A phenylalanine on a strand of the target sits amid the binding site, with a short helix carrying a pair of arginines to one side and an aromatic loop farther along. The target is a DUF6436 domain-containing protein from Aliikangiella marina, and the binder is a 65-residue minibinder that meets it with two helices.

Target sequence: MAAIYVLNDAHLSPFLTETSDQVFYDEQSVTEMVTPWLRQQNFTEQTAVHFYRSSCRCNYLINKHLIELKKNAKVKLLTIDLDKVNLSFNLPATPALMVVSETNQPKYFGAYGFGQFCQPTGESIWARLIERSNQPSIFLNTIGKGCFCNETTDTFNV

Starting binder sequence: HHHDAEIAFLERLVKDVLSEVDAILDAMDANPGDRRLRRAYQREAQRLFEELDFFNDAIYILENQ

Modelled complex:
């Protein structure tokens, strides 16, 4: 058990680095960060927003999550390729997920999962949040290591 | 598979962790205005996510041997 954990940690990168904006550690700060973008989208159905870069080698590891999202009748899937569009807010890394309620409120922000294989099962926290009818404040899943393509300030700001 | 017993054990651990996550989500939903309590639960959930990721990695490795 310990040896597997240590090996995975040694080969993985963090979703948040030491230079990442402190906003990603605080649920209210993340909510404030994404709210202007959400006002532009004005979602009226529960939506999973998949953020990725087509150039990122890590995309294949979350394929099982995308398959599960596409099958889920309670959520719509929106995919955004950051190699082709710029957001009005920053991401620390890709692939990343935000789940938005039918009342346009963020429910989840962060990685799909962590570890060598980015939690390849369908037993993830984002899946449990999709099933819950209550609309709580955002759940952050931003602290951990896995396969990520870390974002630079130039990528987000230009 | 040769590892069926180990996988079954790990799957029980995953269920236990998910039950704790569900309890945390319930507690956060019950206290929407208490920022200190929600922050504490968020940190506990993040710790549980680390455990979940470790168990699921182990299951994945065993399933592919």
């Amino acid at each position: 058990m310990a040896a597997i954990y240590v090996l995975n940690d040694a080969h993985l990168s963090p979703f948040l680095t030491e230079t990442s904006d402190q906003v990603f550690y605080d649920e209210q700060s993340v909510t404030e960060m994404v709210t202007p973008w959400l006002r532009q989208q004005n979602f009226t159905e529960q939506t999973a927003v998949h953020f990725y870069r087509s150039s990122c080698r890590c995309n294949y590891l979350i394929n099982k999550h995308l398959i599960e999202l596409k099958k889920n009748a309670k959520v719509k899937l929106l995919t955004i390729d950051l190699d082709k569009v710029n957001l009005s807010f920053n991401l620390p890394a890709t692939p990343a997920l935000m789940v938005v309620s039918e009342t346009n409120q963020p429910k989840y922000f962060g990685a799909y999962g962590f570890g060598q294989f980015c939690q390849p099962t369908g037993e993830s926290i984002w899946a449990r949040l999709i099933e819950r009818s209550n609309q709580p404040s955002i759940f952050l899943n931003t602290i951990g290591k896995g396969c990520f393509c870390n974002e630079t300030t130039d990528t987000f700001n230009v | 598979h040769h590892h069926d017993a180990e996988i079954a054990f790990l799957e029980r651990l995953v269920k236990d962790v998910l039950s704790e996550v569900d309890a945390i989500l319930d507690a956060m939903d019950a206290n929407p205005g208490d920022r200190r309590l929600r922050r504490a639960y968020q940190r506990e959930a993040q710790r549980l996510f680390e455990e979940l990721d470790f168990f699921n990695d182990a299951i994945y490795i065993l399933e592919n041997q």

All structures and effects here are computed: a model's assessment of the predicted interface decides each outcome, and nothing is measured at the bench.

That central phenylalanine is F139. Residues numbered above 100 always belong to the target, and its lower-numbered ones are marked as the target's; all others are the binder's. At the start, helix 1 lies along I125, R128 and R132, while helix 2 runs past F139 toward F114 and F117. Each variant is compared with the parent sequence, the best design up to that point.

The variant L25K, Q46L, Y60R is predicted to be harmful. It has no reliable pose, so only the old contacts can be read. L25 on helix 1 sits against I125, L129, R132 and F139, a largely greasy patch that probably suits lysine poorly. On helix 2, leucine cannot repeat the hydrogen bond from Q46 to the L140 backbone, and Y60 gives up its ring beside F117 and P120.

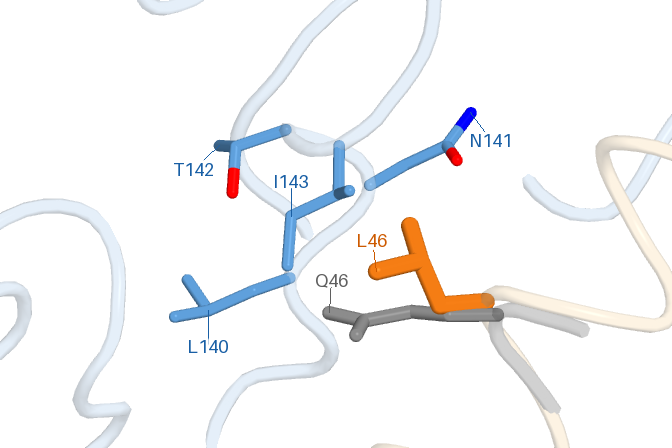
Q46L, laid onto the earlier design's pose, near target L140 and I143, with the old side chain gray, the new one orange and target residues blue. Here and below, any dashes link polar atoms that lie close in one sampled model; the text counts only contacts that most of the models share.

For V21I, Q42L, L52R, the predicted effect is negative, and the model cannot place the binder with confidence. In the parent sequence, V21 touches I125, Q42 lies on F139 and L140 and bonds to the L140 backbone, and L52 only grazes the target. Losing the glutamine's amide is one possible cause.

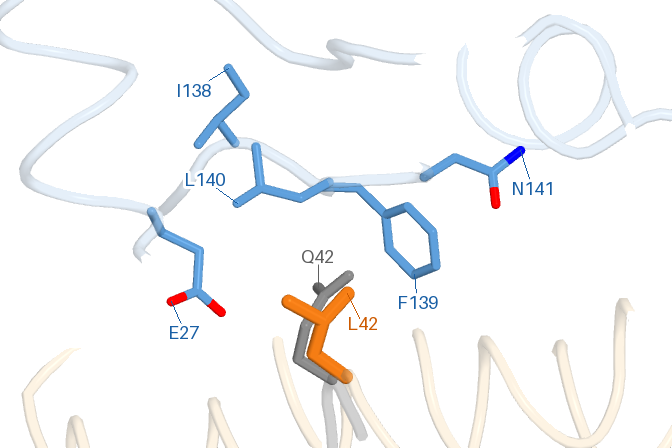
Q42L beside target F139 and L140.

Together, L18F, M28Q and R38K are predicted to be harmful, again leaving the pose uncertain. L18 originally rests on E123 and R128, and M28 just brushes the target's E27. R38 pairs with that glutamate and hydrogen-bonds to S137, a double role that lysine may fill less well.

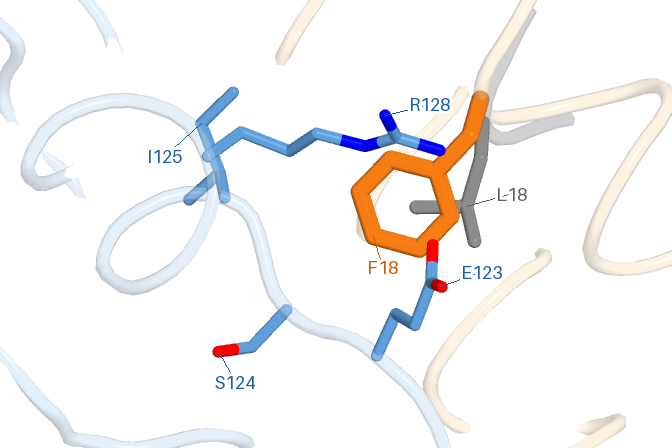
L18F beside target E123, I125 and R128.

The combination L25F, Q42Y, L52Y has a negative predicted effect. No dependable pose emerges. The rings at 25 and 42 replace side chains already in contact with F139, so crowding is plausible, though none of the changes is tested alone.

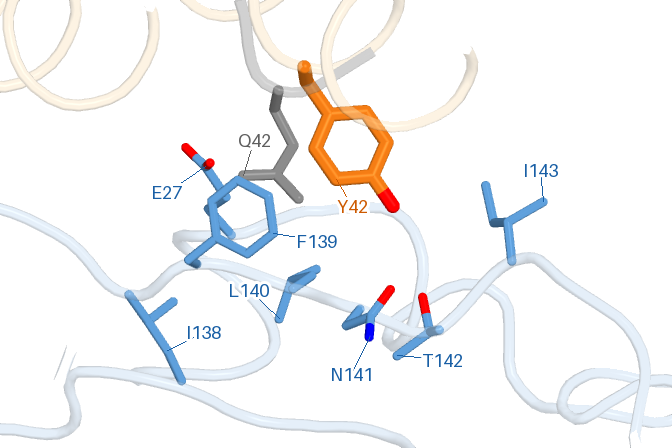
Q42Y beside target F139, L140 and N141.

F49M with D53A, both on helix 2, is predicted to be very helpful and gives a new parent sequence. F49 touches I125, F139 and N141, whereas methionine keeps only I125. A53 stays against F114 without the aspartate's backbone hydrogen bond. Elsewhere, R39 gains a salt bridge to the target's D26, and N56 bonds to E123. Fewer contacts at the changed positions do not explain the gain; removing a charge from beside the F114 ring may contribute.

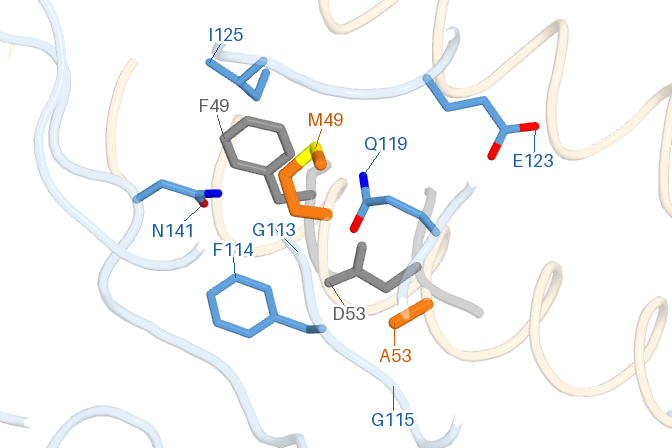
F49M and D53A among target F114, I125 and N141.

F9E with V17T is predicted to be harmless, scarcely differing from the parent sequence, which is kept. Neither helix 1 position holds a steady contact before or after, which probably explains why polar replacements are tolerated.

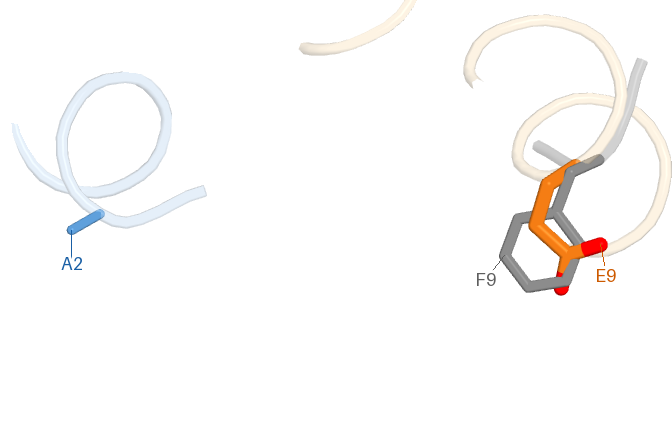
F9E with the target's A2.

The predicted effect of R38I with A45K is negative. Isoleucine loses the arginine's links to the target's E27 and S137. K45 forms its own salt bridge to that glutamate, stays on F139 and bonds to the L140 backbone, but the pose shifts and M28 leaves F139. Supplying the positive charge from another position apparently does not compensate.

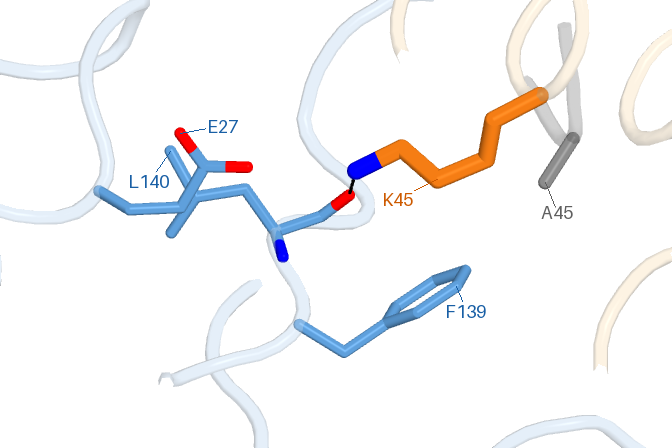
A45K with the target's E27, F139 and L140.

F9S with Q46K is predicted to be harmful. Position 9 remains without steady contacts, while K46 keeps touching I143 but loses the hydrogen bond to the L140 backbone. Since position 9 has already accepted glutamate, the glutamine's loss is the likelier cause.

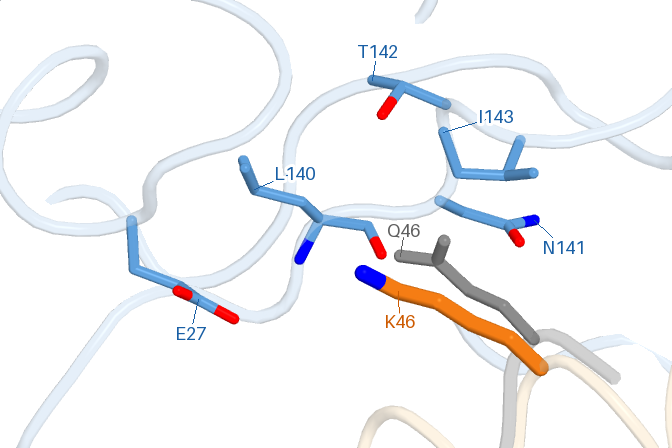
Q46K beside target L140 and I143.

For V14M, A53V, Y60K, the predicted effect is negative. M14 loses the valine's contact with E123, while V53 and K60 still reach F114 and F117, respectively. Farther away, L25 and M28 both come off F139. A branched side chain at 53 might disturb how the helices sit, but the other changes could also be responsible.

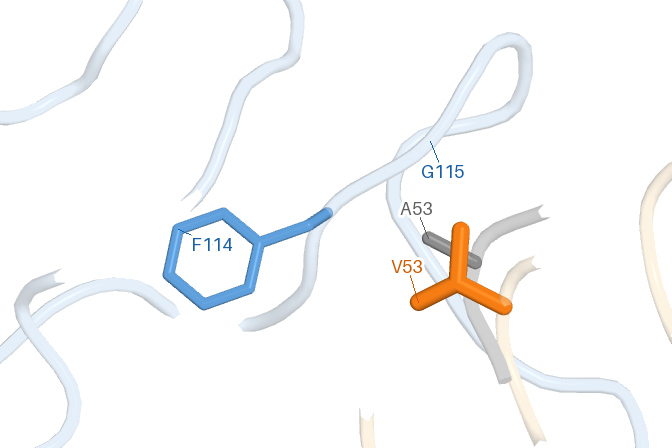
A53V beside target F114 and G115.

M28R with N56T is predicted to be helpful, and the pair enters the parent sequence. Where M28 on helix 1 only leans on F139, arginine forms a salt bridge with the target's E27 and hydrogen bonds to the backbone of S137 and I138. Its long, positive side chain seems well matched to an acid next to available backbone oxygens. T56 trades contacts with P120 and E123 for Q119. The pose shifts, bringing L18 and V21 onto I125 and separating D29 from R132.

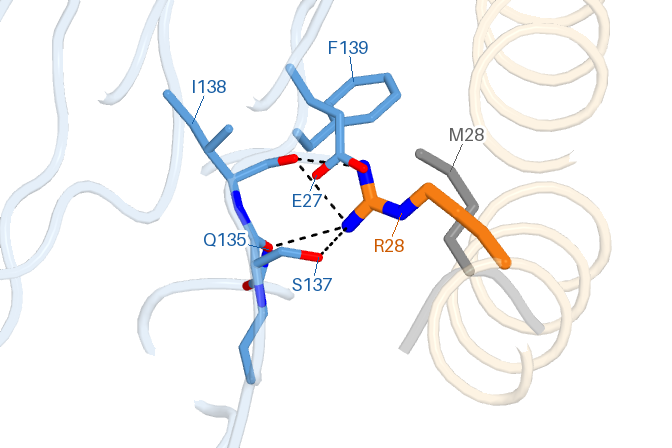
M28R, with the old binder laid onto the new pose, near the target's E27, S137 and I138.

The variant R28F, E50G, F54Y has a negative predicted effect. F28 returns to simple packing on F139, without the arginine's salt bridge or backbone bonds. G50 loses the glutamate's contacts with I143 and G144, and glycine may also loosen helix 2. A new contact between Y54 and the target's Y5 does not appear to offset this.

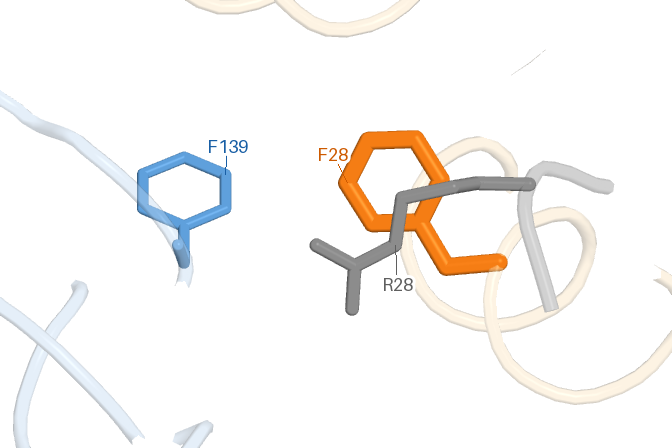
R28F, with the old binder laid onto the new pose, beside target F139.

L18R, D22A and L62Y together are predicted to be very harmful. L18 covers E123, S124, I125 and R128; of these, arginine retains only E123, adding a bond to the T121 backbone. A22 cannot make the aspartate's salt bridges to R128 and R132, and position 62 stays marginal. Adding a positive charge and removing a negative one beside the target's arginines probably accounts for much of the loss.

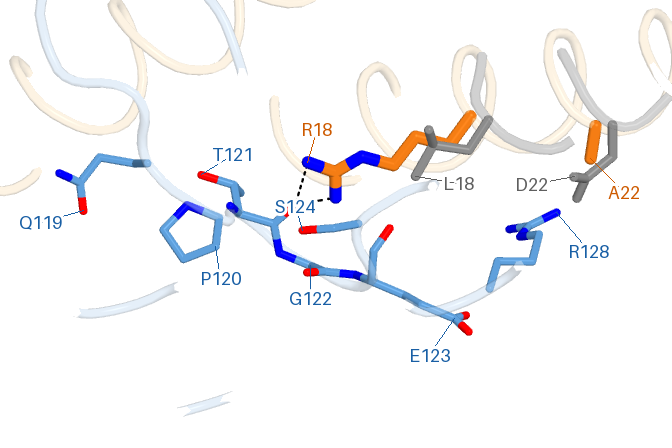
L18R and D22A near target T121, E123 and R128.

For R35Y with Q46D, the predicted effect is strongly negative, and the binder has no trustworthy placement. In the parent sequence, R35 on helix 2 pairs with the target's D26, and Q46 bonds to the backbone of L140, T142 and I143. Aspartate is shorter and cannot donate hydrogen bonds to backbone oxygens, so it seems a poor substitute.

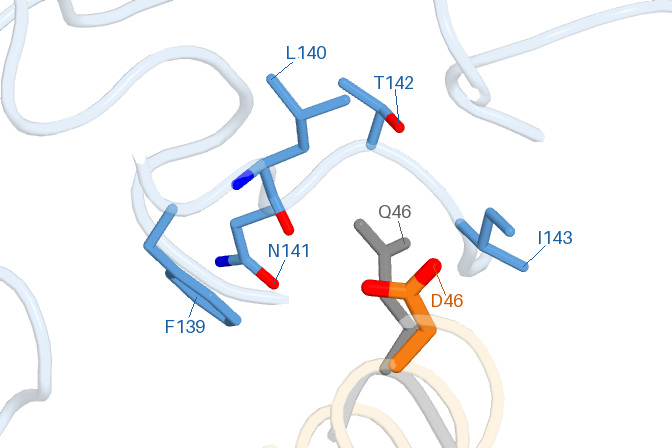
Q46D, laid onto the earlier design's pose, near target L140, T142 and I143.

The variant D29E, R35Y, M49N is predicted to be helpful and becomes the parent sequence. The longer E29 leaves P136 and S137 to pair with R132 and hydrogen-bond to Q135. N49 exchanges the methionine's packing on I125, F139 and N141 for contact with F114 and hydrogen bonds to N141 and the I143 backbone. Y35 makes no steady contact, and its acceptance here points to Q46D as the main problem in the previous variant.

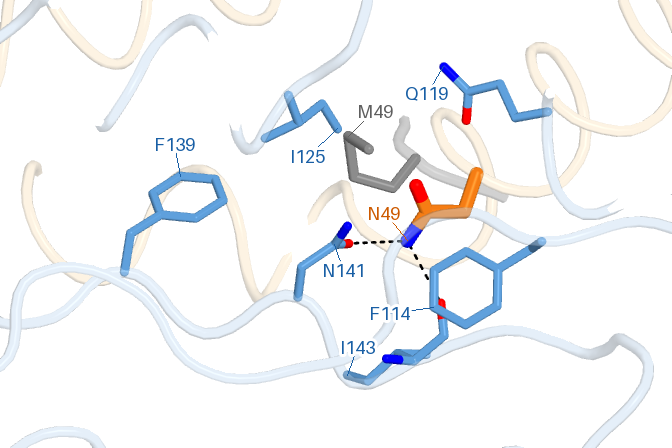
M49N among target F114, N141 and I143.

With L18F, E20Q, Y41L, the predicted effect is positive, and all are carried forward. The ring of F18 extends the leucine's contacts with E123 and R128 to S124 and I125. Position 20 stays out of contact, and L41 gives up the tyrosine's hold on F139 and N141, while R28 now reaches F139 and the I138 backbone. Broader packing at 18 may help. L18F also appears in an earlier harmful variant, so its companions or the surrounding sequence seem to matter.

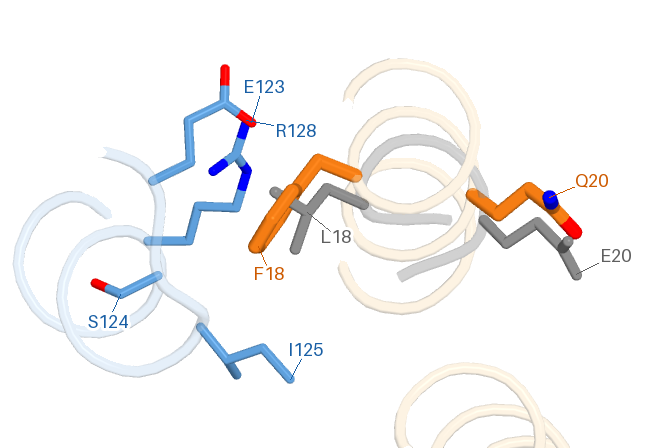
L18F and E20Q with target E123, S124, I125 and R128.

Q42N with N49F is predicted to be harmless but offers no clear gain, so the parent sequence stands. The shorter N42 bonds to the target's E27 instead of the L140 backbone. F49 recovers its original packing on I125, F139 and N141, as F18 and V21 lose I125. Position 49 thus seems able to work through either packing or hydrogen bonding.

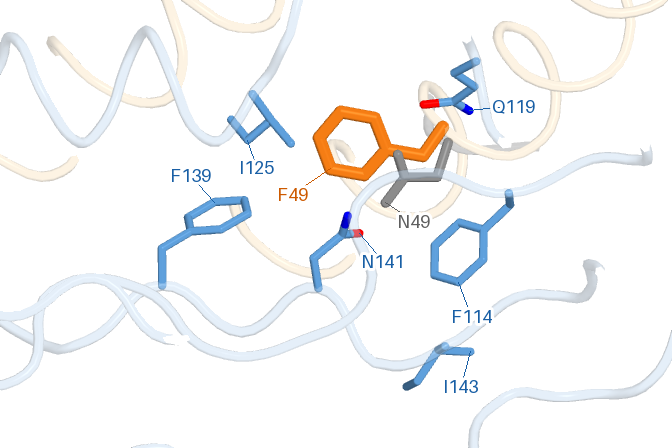
N49F among target F114, I125, F139 and N141.

R28H with E29Y is predicted to be very harmful. H28 keeps only F139, losing the salt bridge to the target's E27 and the hydrogen bonds along Q135, S137 and I138. Y29 lies on Q135 and P136 but cannot pair with R132. These rings preserve some packing, which suggests that charge and hydrogen bonding are what this end of helix 1 needs.

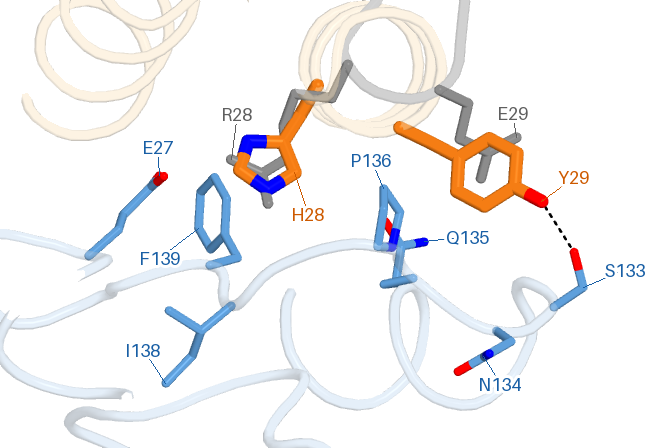
R28H and E29Y near the target's E27, Q135, P136 and F139.

A strongly negative effect is predicted for F18N, R38F, A53Y. N18 bonds to E123 but no longer covers S124 or I125. F38 keeps P136 and loses the arginine's links to the target's E27 and S137. Y53 adds G115 to its contact with F114. The lost packing and salt bridge probably outweigh that addition, and the tyrosine's bulk may itself be a burden.

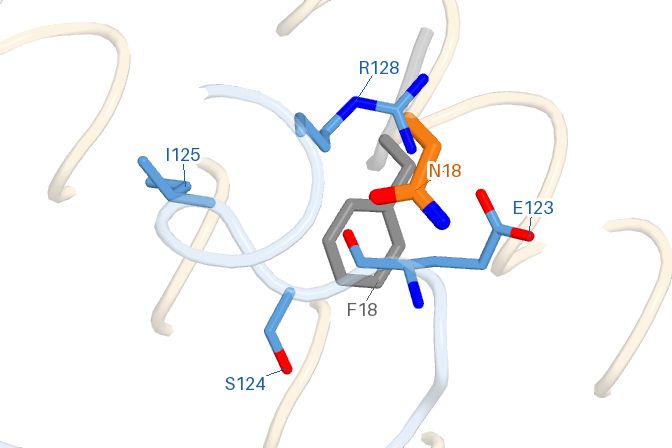
F18N beside target E123, I125 and R128.

The variant D16E, E29D, N49E is predicted to be very harmful. Position 16 has no steady contact either way. D29 keeps its bonds to R132 and Q135 but packs less, and E49 adds contacts with I125 and Q119. Elsewhere, F18 and V21 lose I125, and D22 loses its salt bridge to R132. Since earlier parent sequences carry D29, a plausible cause is the charge of E49 pressed against F114 and I125.

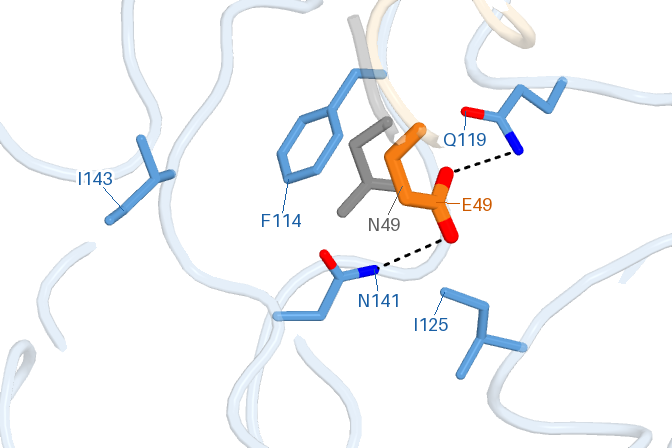
N49E among target F114, Q119, I125 and N141.

The best design overall is the one reached with L18F, E20Q, Y41L, and it also carries M28R, D29E, R35Y, F49N, D53A and N56T. Its modelled interface is confident, and it is predicted to be far better than the start.

Final binder sequence: HHHDAEIAFLERLVKDVFSQVDAILDAREANPGDYRLRRALQREAQRLNEELAFFTDAIYILENQ

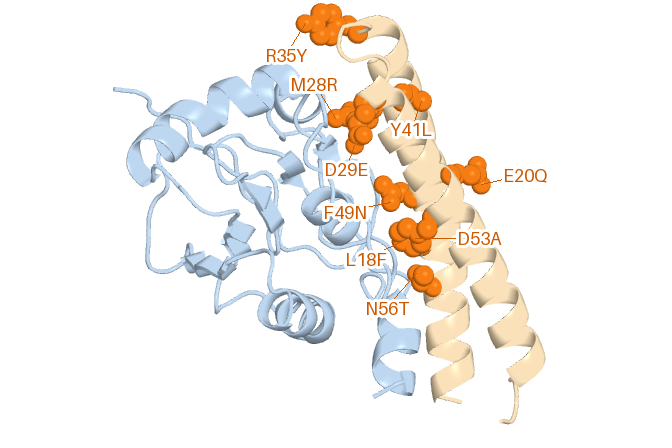
The final complex, with the target pale blue, the binder pale orange and side chains that differ from the start as orange spheres.

Because the changes come in groups, the preferences at single positions are inferences. On helix 1, the predictions favor a hydrophobic face of F18, V21 and L25 over I125, L129 and F139, bordered by acids at 22, 26 and 29 that pair with the target's arginines, R128 and R132. They also favor arginines at 28 and 38, which share the target's E27 and hydrogen-bond around S137.

On helix 2, they favor glutamine at 46 beside I143, an amide at 42, and small alanines at 45 and 53 against F139 and F114. Position 49 accepts asparagine, methionine or phenylalanine, so an uncharged side chain seems the main requirement. D57 bonds to the backbone of Q116 and F117, while Y60 and I61 cover F117.

The predictions argue against polar or positive residues at 18 and 25, replacing the arginines at 28 and 38, removing the acids at 22 and 29, and placing a charge at 46 or 49 or extra bulk at 53. Positions without steady contacts, such as 9, 17 and 20, appear to leave the most freedom.